# Fitting an antibody to the strands of Sm protein F

How can an antibody grip a surface where greasy side chains lie beside acidic ones and exposed backbone? This site on eukaryotic Sm protein F, built largely from β-strands, poses that problem: covering the nonpolar groups risks stripping water from polar neighbors, which then need new partners. All structures and binding effects described here are computed, not measured.

Target sequence: MSIPVNPKPFLNNLTGKTVVVKLKWGMEYKGFLVSVDSYMNLQLANTEEYIDGQFTGSLGEILIRCNNVLYLRGVPEDEEIEDAERD

Starting antibody Fv: VH: QVQLVQSGAEVKKPGASVKVSCKGSGYSITKDAIHWVRQAPGQRLEWIGEIRPFIDLIRYNQKFKGRVTLTVDISASTAYMELSSLRSEDTAVYYCARRLGQKPYFDIWGQGTLVTVSS VL: DVVMTQSPLSLPVTPGEPASISCRSSQSLLWINGKNLLNWYLQKPGQSPQLLIYGASNRFSGVPDRFSGSGSGTDFTLKISRVEAEDVGVYYCMQVFDSPLTFGQGTKVEIK

Modelled complex:
């Protein structure tokens, strides 16, 4: 997919939630998404690092540069707040 | 052979800044984390922070946040630690150390750089 | 911060005799896969630290087999089965489980 996408609304929906960020290089970071800056860089808190499925340490607060991100997702997916759209 | 070679000893006055270099020899530092650790006289080793240049990840020990800056010049295979607003308590030997790839340990250390802060 | 506590802080030994160093962490360093994120370093006089043991019990390449590590969770031990003169220096445990990374106080091993 080469079409530029503005991911800001998607990332704003995940702010304040626990996410998993997979890097293009294979590392995964699981942490609380504190904020997203204007360049789409991700500020995580309480961050755990996983490499090849192995926990390699808790990193605390980190900034993940957008250009390194392969994808991110909410965790766990079944913990989604029952949506406000029903209300 | 793979080595980390640090810059020479520095004498500084309180309030000044110091920038210590750590050059990788015999390898490229693009895949490794470089950690910085110091040891004041008679004290335990103290972790300052790390930089992972290939993903632009930098972490600091909160004790030093706001006073320390870690950078890397990839083309020179050299990491730098700059510590500002120096105090006498910052007198220590400063080490760089390599975490090779994804290993949970430091496998090589620089020779250390003595920074002396005195009036 | 995870506090690492070593004992003893000073350990005079006779060459050829065993030595044992204790390290306790203020929280568990054990990951659910059974691996402990605890390393041991030796700093010989006038030298930089060098890695001896990683993952609580794994000897680093080139480390003599007289060095062994054991323990899990919060309690760890480094043993030297027969101390040699080249083993003098300060031994540090280090946790790499949580930020900031922290070291024990050090145990100074010296020949008496």
């Amino acid at each position: 997919m080469s079409i530029p996408v503005n991911p800001k609304p998607f990332l704003n929906n995940l702010t304040g939630k626990t996410v998993v960020v997979k890097l293009k290089w294979g590392m995964e970071y699981k942490g609380f998404l504190v904020s997203v800056d204007s360049y789409m860089n991700l500020q995580l808190a309480n961050t755990e690092e996983y490499i090849d499925g192995q926990f390699t340490g808790s990193l605390g607060e980190i900034l993940i540069r957008c250009n390194n991100v392969l994808y991110l997702r909410g965790v766990p997916e079944d913990e989604e707040i029952e949506d406000a759209e029903r209300d | 052979q793979v080595q980390l070679v640090q810059s020479g000893a520095e004498v500084k006055k309180p309030g000044a800044s110091v920038k210590v270099s750590c050059k990788g020899s015999g390898y490229s530092i693009t895949k490794d984390a470089i950690h910085w650790v110091r040891q004041a006289p008679g004290q335990r080793l103290e972790w300052i922070g790390e930089i992972r240049p290939f993903i632009d990840l930098i972490r600091y020990n909160q004790k030093f946040k706001g006073r320390v800056t870690l950078t890397v010049d990839i083309s020179a295979s050299t990491a730098y630690m700059e510590l500002s607003s120096l105090r006498s308590e910052d007198t220590a030997v400063y080490y760089c150390a390599r975490r090779l790839g994804q290993k949970p340990y430091f496998d090589i250390w620089g020779q250390g750089t003595l920074v002396t802060v005195s009036s | 911060d995870v506090v690492m506590t070593q004992s003893p802080l000073s350990l005079p030994v006779t060459p050829g005799e065993p030595a044992s160093i204790s390290c306790r962490s203020s929280q568990s360093l054990l990951w659910i896969n059974g691996k402990n994120l605890l390393n041991w370093y030796l700093q010989k006089p006038g030298q930089s630290p060098q890695l001896l043991i990683y993952g609580a019990s794994n000897r680093f390449s080139g480390v003599p087999d007289r060095f062994s590590g054991s323990g899990s969770g919060t309690d760890f031990t480094l043993k030297i089965s027969r101390v040699e003169a080249e083993d003098v220096g300060v031994y540090y445990c280090m946790q790499v489980f949580d930020s900031p990374l922290t070291f024990g106080q050090g145990t100074k091993v010296e020949i008496k």

H: marks the antibody's heavy chain and L: its light chain, while target residues have no prefix. Numbering runs sequentially along each chain.

Initially, H:R52 and H:R99 form salt bridges with E49, while H:F54 and H:I55 cover the patch around W25. The light chain gathers around F55 and hydrogen-bonds to the backbone of S58.

## H:R99→G and L:F97→M

What happens if glycine replaces an arginine in CDR-H3 while methionine replaces a phenylalanine in CDR-L3?

Result: The pair is predicted to be neutral, and the starting design stays. The salt bridge from H:R99 to E49 disappears, while L:M97 preserves the contacts with F55 and the S58 backbone. Elsewhere, H:L57 gains I62, but H:I55 loses M27, L:W31 loses Y50, and L:S99 loses its backbone bond to S58. The effects of the two mutations cannot be separated.

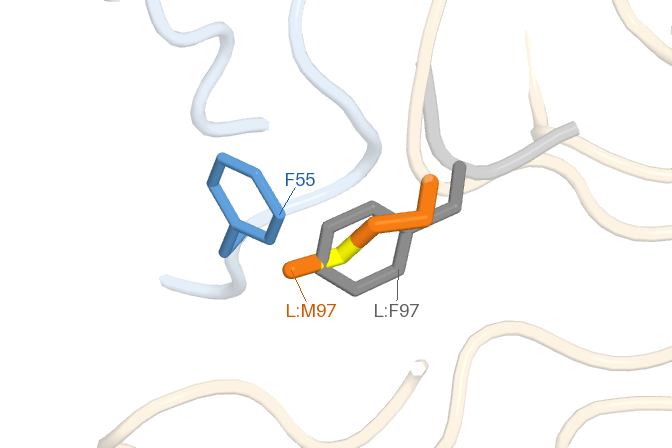
L:F97→M beside target F55, with the old side chain in gray, the new one in orange and the target in blue. Throughout, dashed lines are the polar contacts of just the one model drawn; the discussion ignores those that don't recur across predictions.

## H:I55→Y

How does tyrosine compare with isoleucine at this CDR-H2 position?

Result: Predicted binding is far weaker. Isoleucine nestles against L23, W25, M27 and N68, and its backbone hydrogen-bonds to N68. The variant cannot be placed reliably on the target, so a poor fit for the large, polar-tipped ring is only an inference.

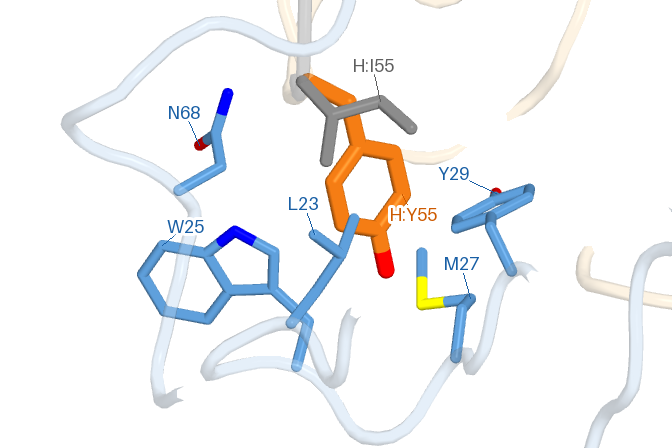
H:I55→Y laid onto the earlier design's pose, with target L23, W25, M27, Y29 and N68.

## H:I55→T

What about threonine, which branches like isoleucine but is smaller and more polar?

Result: This mutation is predicted to be very damaging. No dependable bound structure emerges. Threonine offers less hydrocarbon to L23, W25 and M27, which suggests that branching alone is not enough.

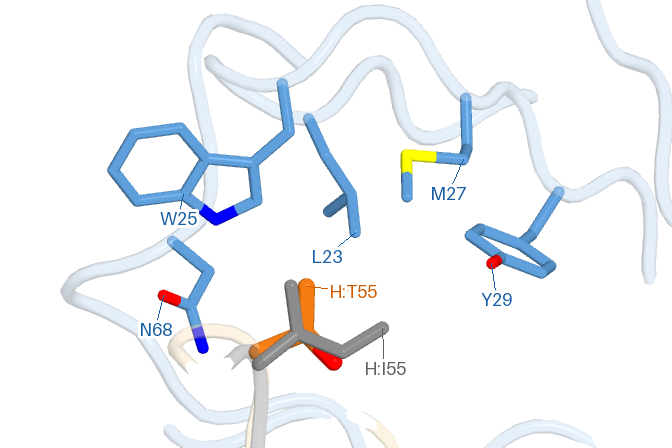
H:I55→T among target L23, W25, M27, Y29 and N68.

## H:I55→F

How does phenylalanine, a ring without tyrosine's hydroxyl, fare here?

Result: It is strongly disfavored by the calculation, and H:I55 stays. Again, the new contacts are uncertain. Since a wholly nonpolar replacement also fares badly, the patch around L23 and M27 probably selects for isoleucine's size and shape as well as its greasiness.

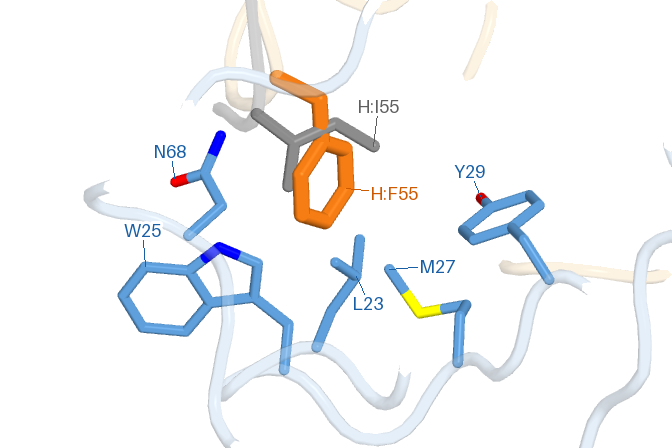
H:I55→F among target L23, W25, M27, Y29 and N68.

## L:S99→V

What follows when a CDR-L3 serine becomes valine?

Result: The change is predicted to impair binding severely, so serine remains. L:S99 pairs backbone to backbone with S58. Valine could make that bond in principle, yet the variant has no trustworthy placement. Its branched side chain may crowd the closely paired backbones, or the serine hydroxyl may matter.

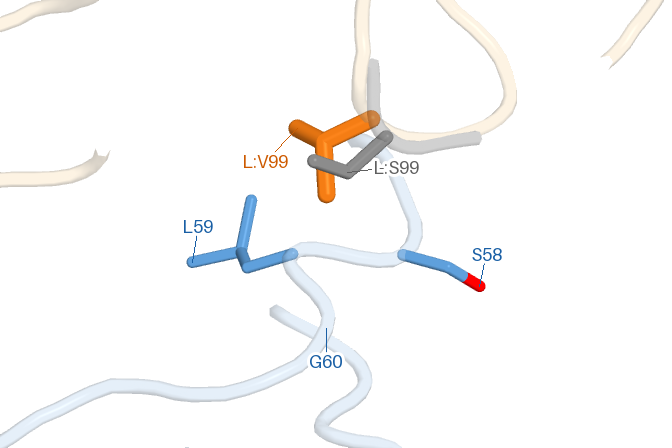
L:S99→V laid onto the earlier design's pose, with target S58, L59 and G60.

## H:Q102→K

What does a positive charge do at this CDR-H3 position?

Result: Lysine is predicted to be advantageous, giving a new best design so far. Glutamine rested against I51. Lysine keeps that contact, reaches Q54 and forms a salt bridge with D52, although H:I55 loses touch with W25. A hydrocarbon stem ending in a charge plausibly suits a spot where nonpolar and acidic residues adjoin.

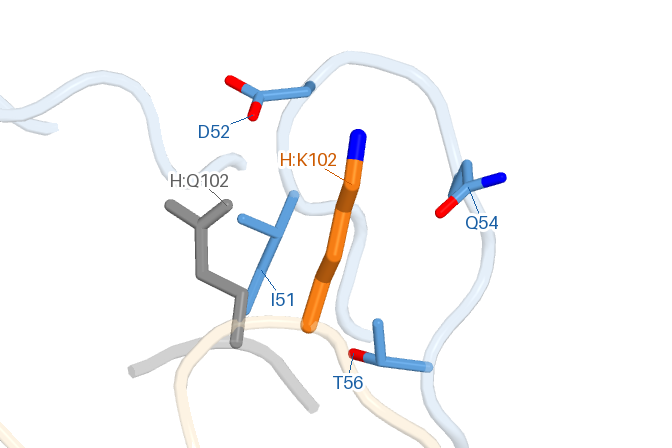
H:Q102→K with target I51, D52, Q54 and T56.

## H:R52→Y

With H:K102 carried forward, what if a CDR-H2 arginine becomes tyrosine?

Result: Predicted binding is much weaker, and arginine is retained. H:R52 forms a salt bridge with E49, which a neutral tyrosine cannot reproduce. Losing that charge pair is a likely cause, though the variant's bound arrangement is unresolved.

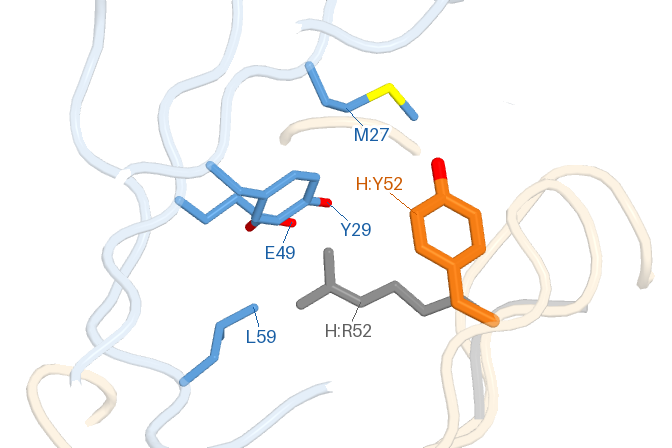
H:R52→Y with target M27, Y29, E49 and L59.

## H:R99→H

How does histidine serve in place of the CDR-H3 arginine?

Result: It is predicted to be highly deleterious and is set aside. Shorter and mostly uncharged, histidine is poorly equipped to maintain the salt bridge to E49, and no reliable complex is obtained. Yet the earlier glycine design tolerated losing that bridge, so charge alone is an incomplete explanation.

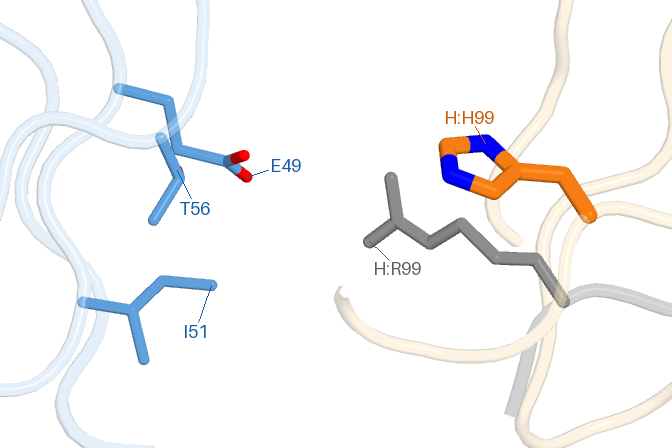
H:R99→H near target E49, I51 and T56.

## H:R99→N

And what does asparagine, a small neutral amide, do there?

Result: The calculation strongly disfavors it, leaving H:R99 in place. Asparagine cannot form the E49 salt bridge, and its contacts remain uncertain. Perhaps histidine and asparagine sit awkwardly where glycine lets the loop adjust. However, the glycine design also carried L:M97 and lacked H:K102, so the comparison is imperfect.

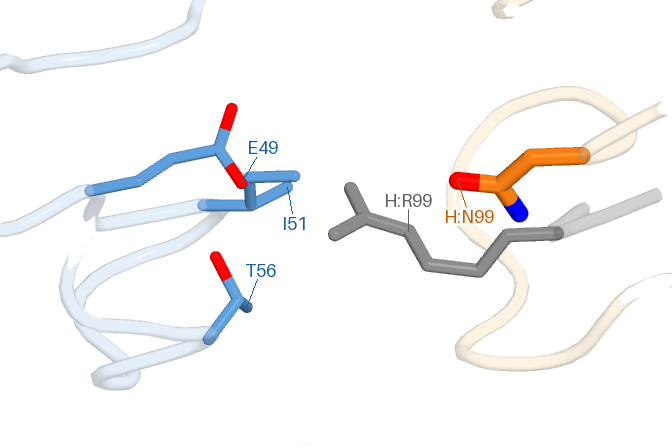
H:R99→N near target E49, I51 and T56.

## H:R59→M

What happens when another CDR-H2 arginine becomes a long, uncharged methionine?

Result: The mutation is predicted to be tolerated, with no clear gain, and is not carried forward. In the best design so far, H:R59 lies against target L59 and I62 and hydrogen-bonds to the L59 backbone. Methionine keeps the packing without the bond, suggesting that the charged tip is dispensable here.

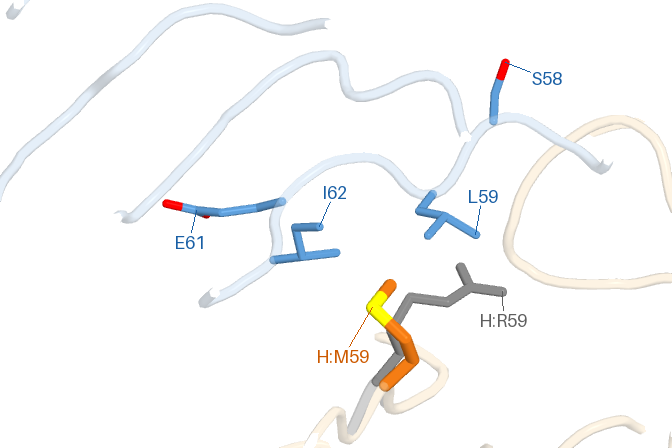
H:R59→M beside target S58, L59, E61 and I62.

## H:F54→W

How does a larger aromatic ring in CDR-H2 affect the design?

Result: Tryptophan is predicted to impair binding, so phenylalanine stays. H:F54 leans on W25. Tryptophan touches both W25 and M27, and H:I55 regains W25. These contacts do not explain the decline, a reminder that touching more of the target need not help.

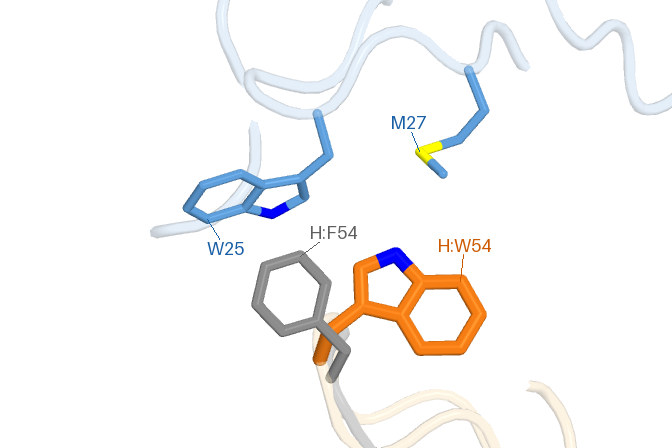
H:F54→W beside target W25 and M27.

## H:P104→V

What comes of exchanging a CDR-H3 proline for valine?

Result: Predicted binding is stronger, and this becomes the best design so far. Proline made no lasting contact with the target, whereas valine settles against T56. The gain may come from valine's methyl groups meeting the threonine, from releasing proline's backbone constraint, or from both.

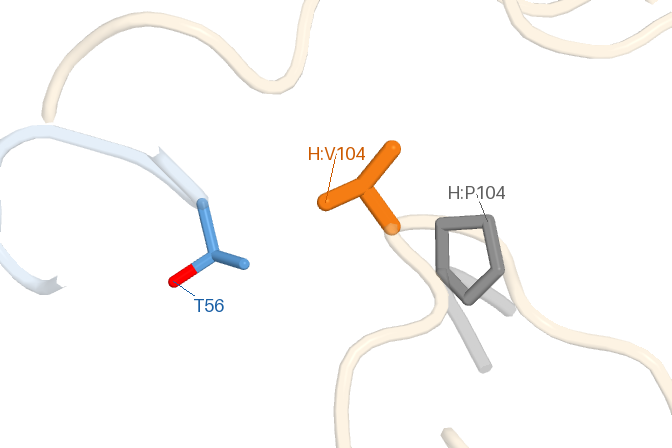
H:P104→V beside target T56.

## H:K102→S and H:V104→L

What if one of these CDR-H3 side chains shrinks while the other grows?

Result: Together they are predicted to be very damaging, and neither is kept. H:K102 touches I51 and D52 at this stage, but serine reaches only I51. Leucine meets T56, as valine did. Losing lysine's reach and charge is a plausible cause, although leucine's bulk could also contribute.

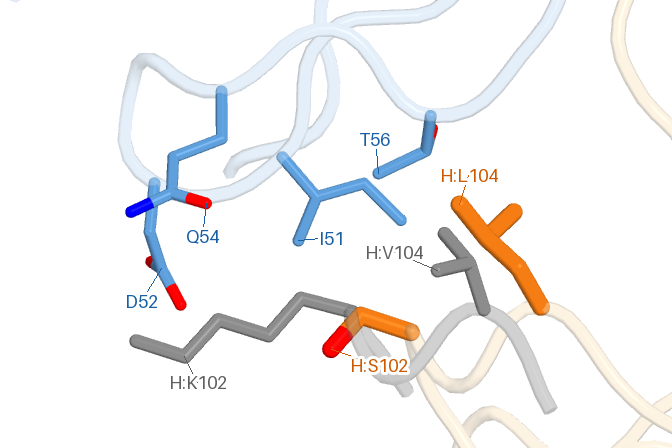
H:K102→S and H:V104→L with target I51, D52, Q54 and T56.

## H:R59→L and L:L37→Y

How does leucine in CDR-H2 combine with tyrosine in CDR-L1?

Result: The combination is predicted to be beneficial, and both mutations join the best design so far. H:L59 keeps contact with target L59 but gives up I62. L:Y37 lies against F55, as leucine did, and adds a hydrogen bond to its backbone. Meanwhile, H:K102 gains a backbone hydrogen bond to Q54, and L:W31 shifts from Y50 to E48. Tyrosine's ability to pack and hydrogen-bond at once may explain the gain, but neither mutation is tested alone.

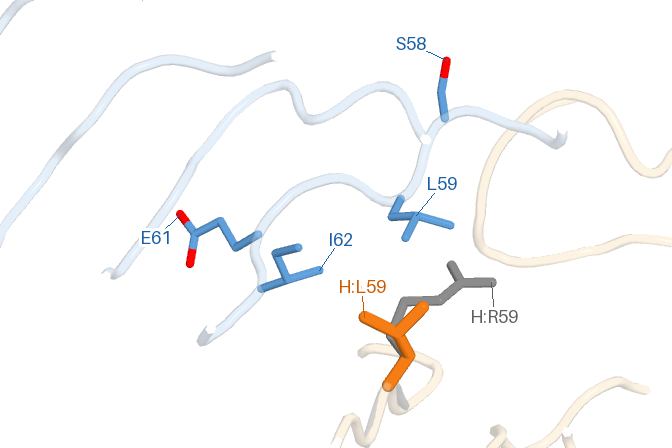
H:R59→L beside target S58, L59, E61 and I62.

## H:G101→L

What does adding a leucine side chain at a CDR-H3 glycine do?

Result: Predicted binding is essentially unchanged, and glycine stays. Glycine only grazes I51, and leucine merely brushes M27, I51 and T56, while the backbone bond from H:K102 to Q54 is lost. Such glancing contacts probably add little.

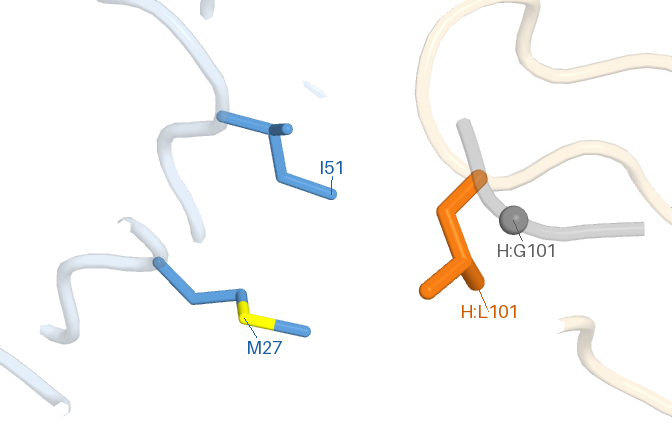
H:G101→L near target M27 and I51.

## The resulting design

The best design overall carries H:R59→L, H:Q102→K, H:P104→V and L:L37→Y. Its predicted binding is far stronger than that of the start, and its interface is modelled with confidence.

Final sequence: VH: QVQLVQSGAEVKKPGASVKVSCKGSGYSITKDAIHWVRQAPGQRLEWIGEIRPFIDLILYNQKFKGRVTLTVDISASTAYMELSSLRSEDTAVYYCARRLGKKVYFDIWGQGTLVTVSS VL: DVVMTQSPLSLPVTPGEPASISCRSSQSLLWINGKNYLNWYLQKPGQSPQLLIYGASNRFSGVPDRFSGSGSGTDFTLKISRVEAEDVGVYYCMQVFDSPLTFGQGTKVEIK

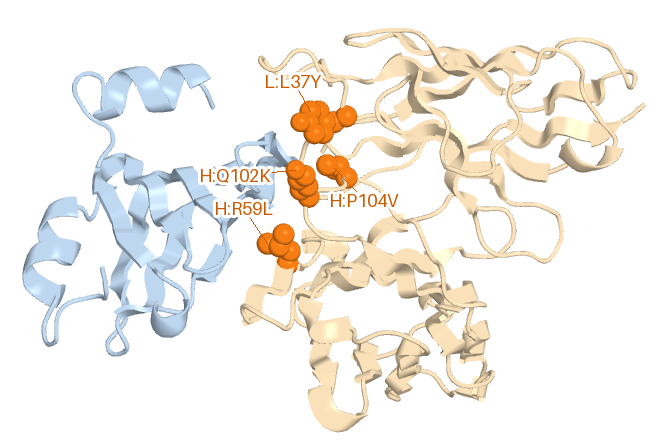
The whole final complex, with the target in pale blue, the binder in pale orange and side chains that differ from the start as orange spheres.

## What this target wants from a binder

The predictions favor arginines at H:52 and H:99 facing E49, with phenylalanine at H:54 against W25 and isoleucine at H:55 against L23, M27 and N68. In CDR-H3, they favor a long, positive lysine at H:102 beside I51 and Q54, although its D52 salt bridge does not persist in the final model, and a compact valine at H:104 against T56.

In the light chain, the favored design surrounds F55 with the aromatic rings of L:W31, L:Y37 and L:F97, and keeps a small serine at L:99 by the S58 backbone. At H:59, nonpolar contact with target L59 appears sufficient. Leucine there and tyrosine at L:37 are supported as a pair.

The calculations argue against aromatic rings or threonine at H:55, tyrosine at H:52, tryptophan at H:54, histidine or asparagine at H:99, valine at L:99, and H:S102 combined with H:L104. Overall, they favor side chains matched to their neighbors in shape and polarity over added bulk alone.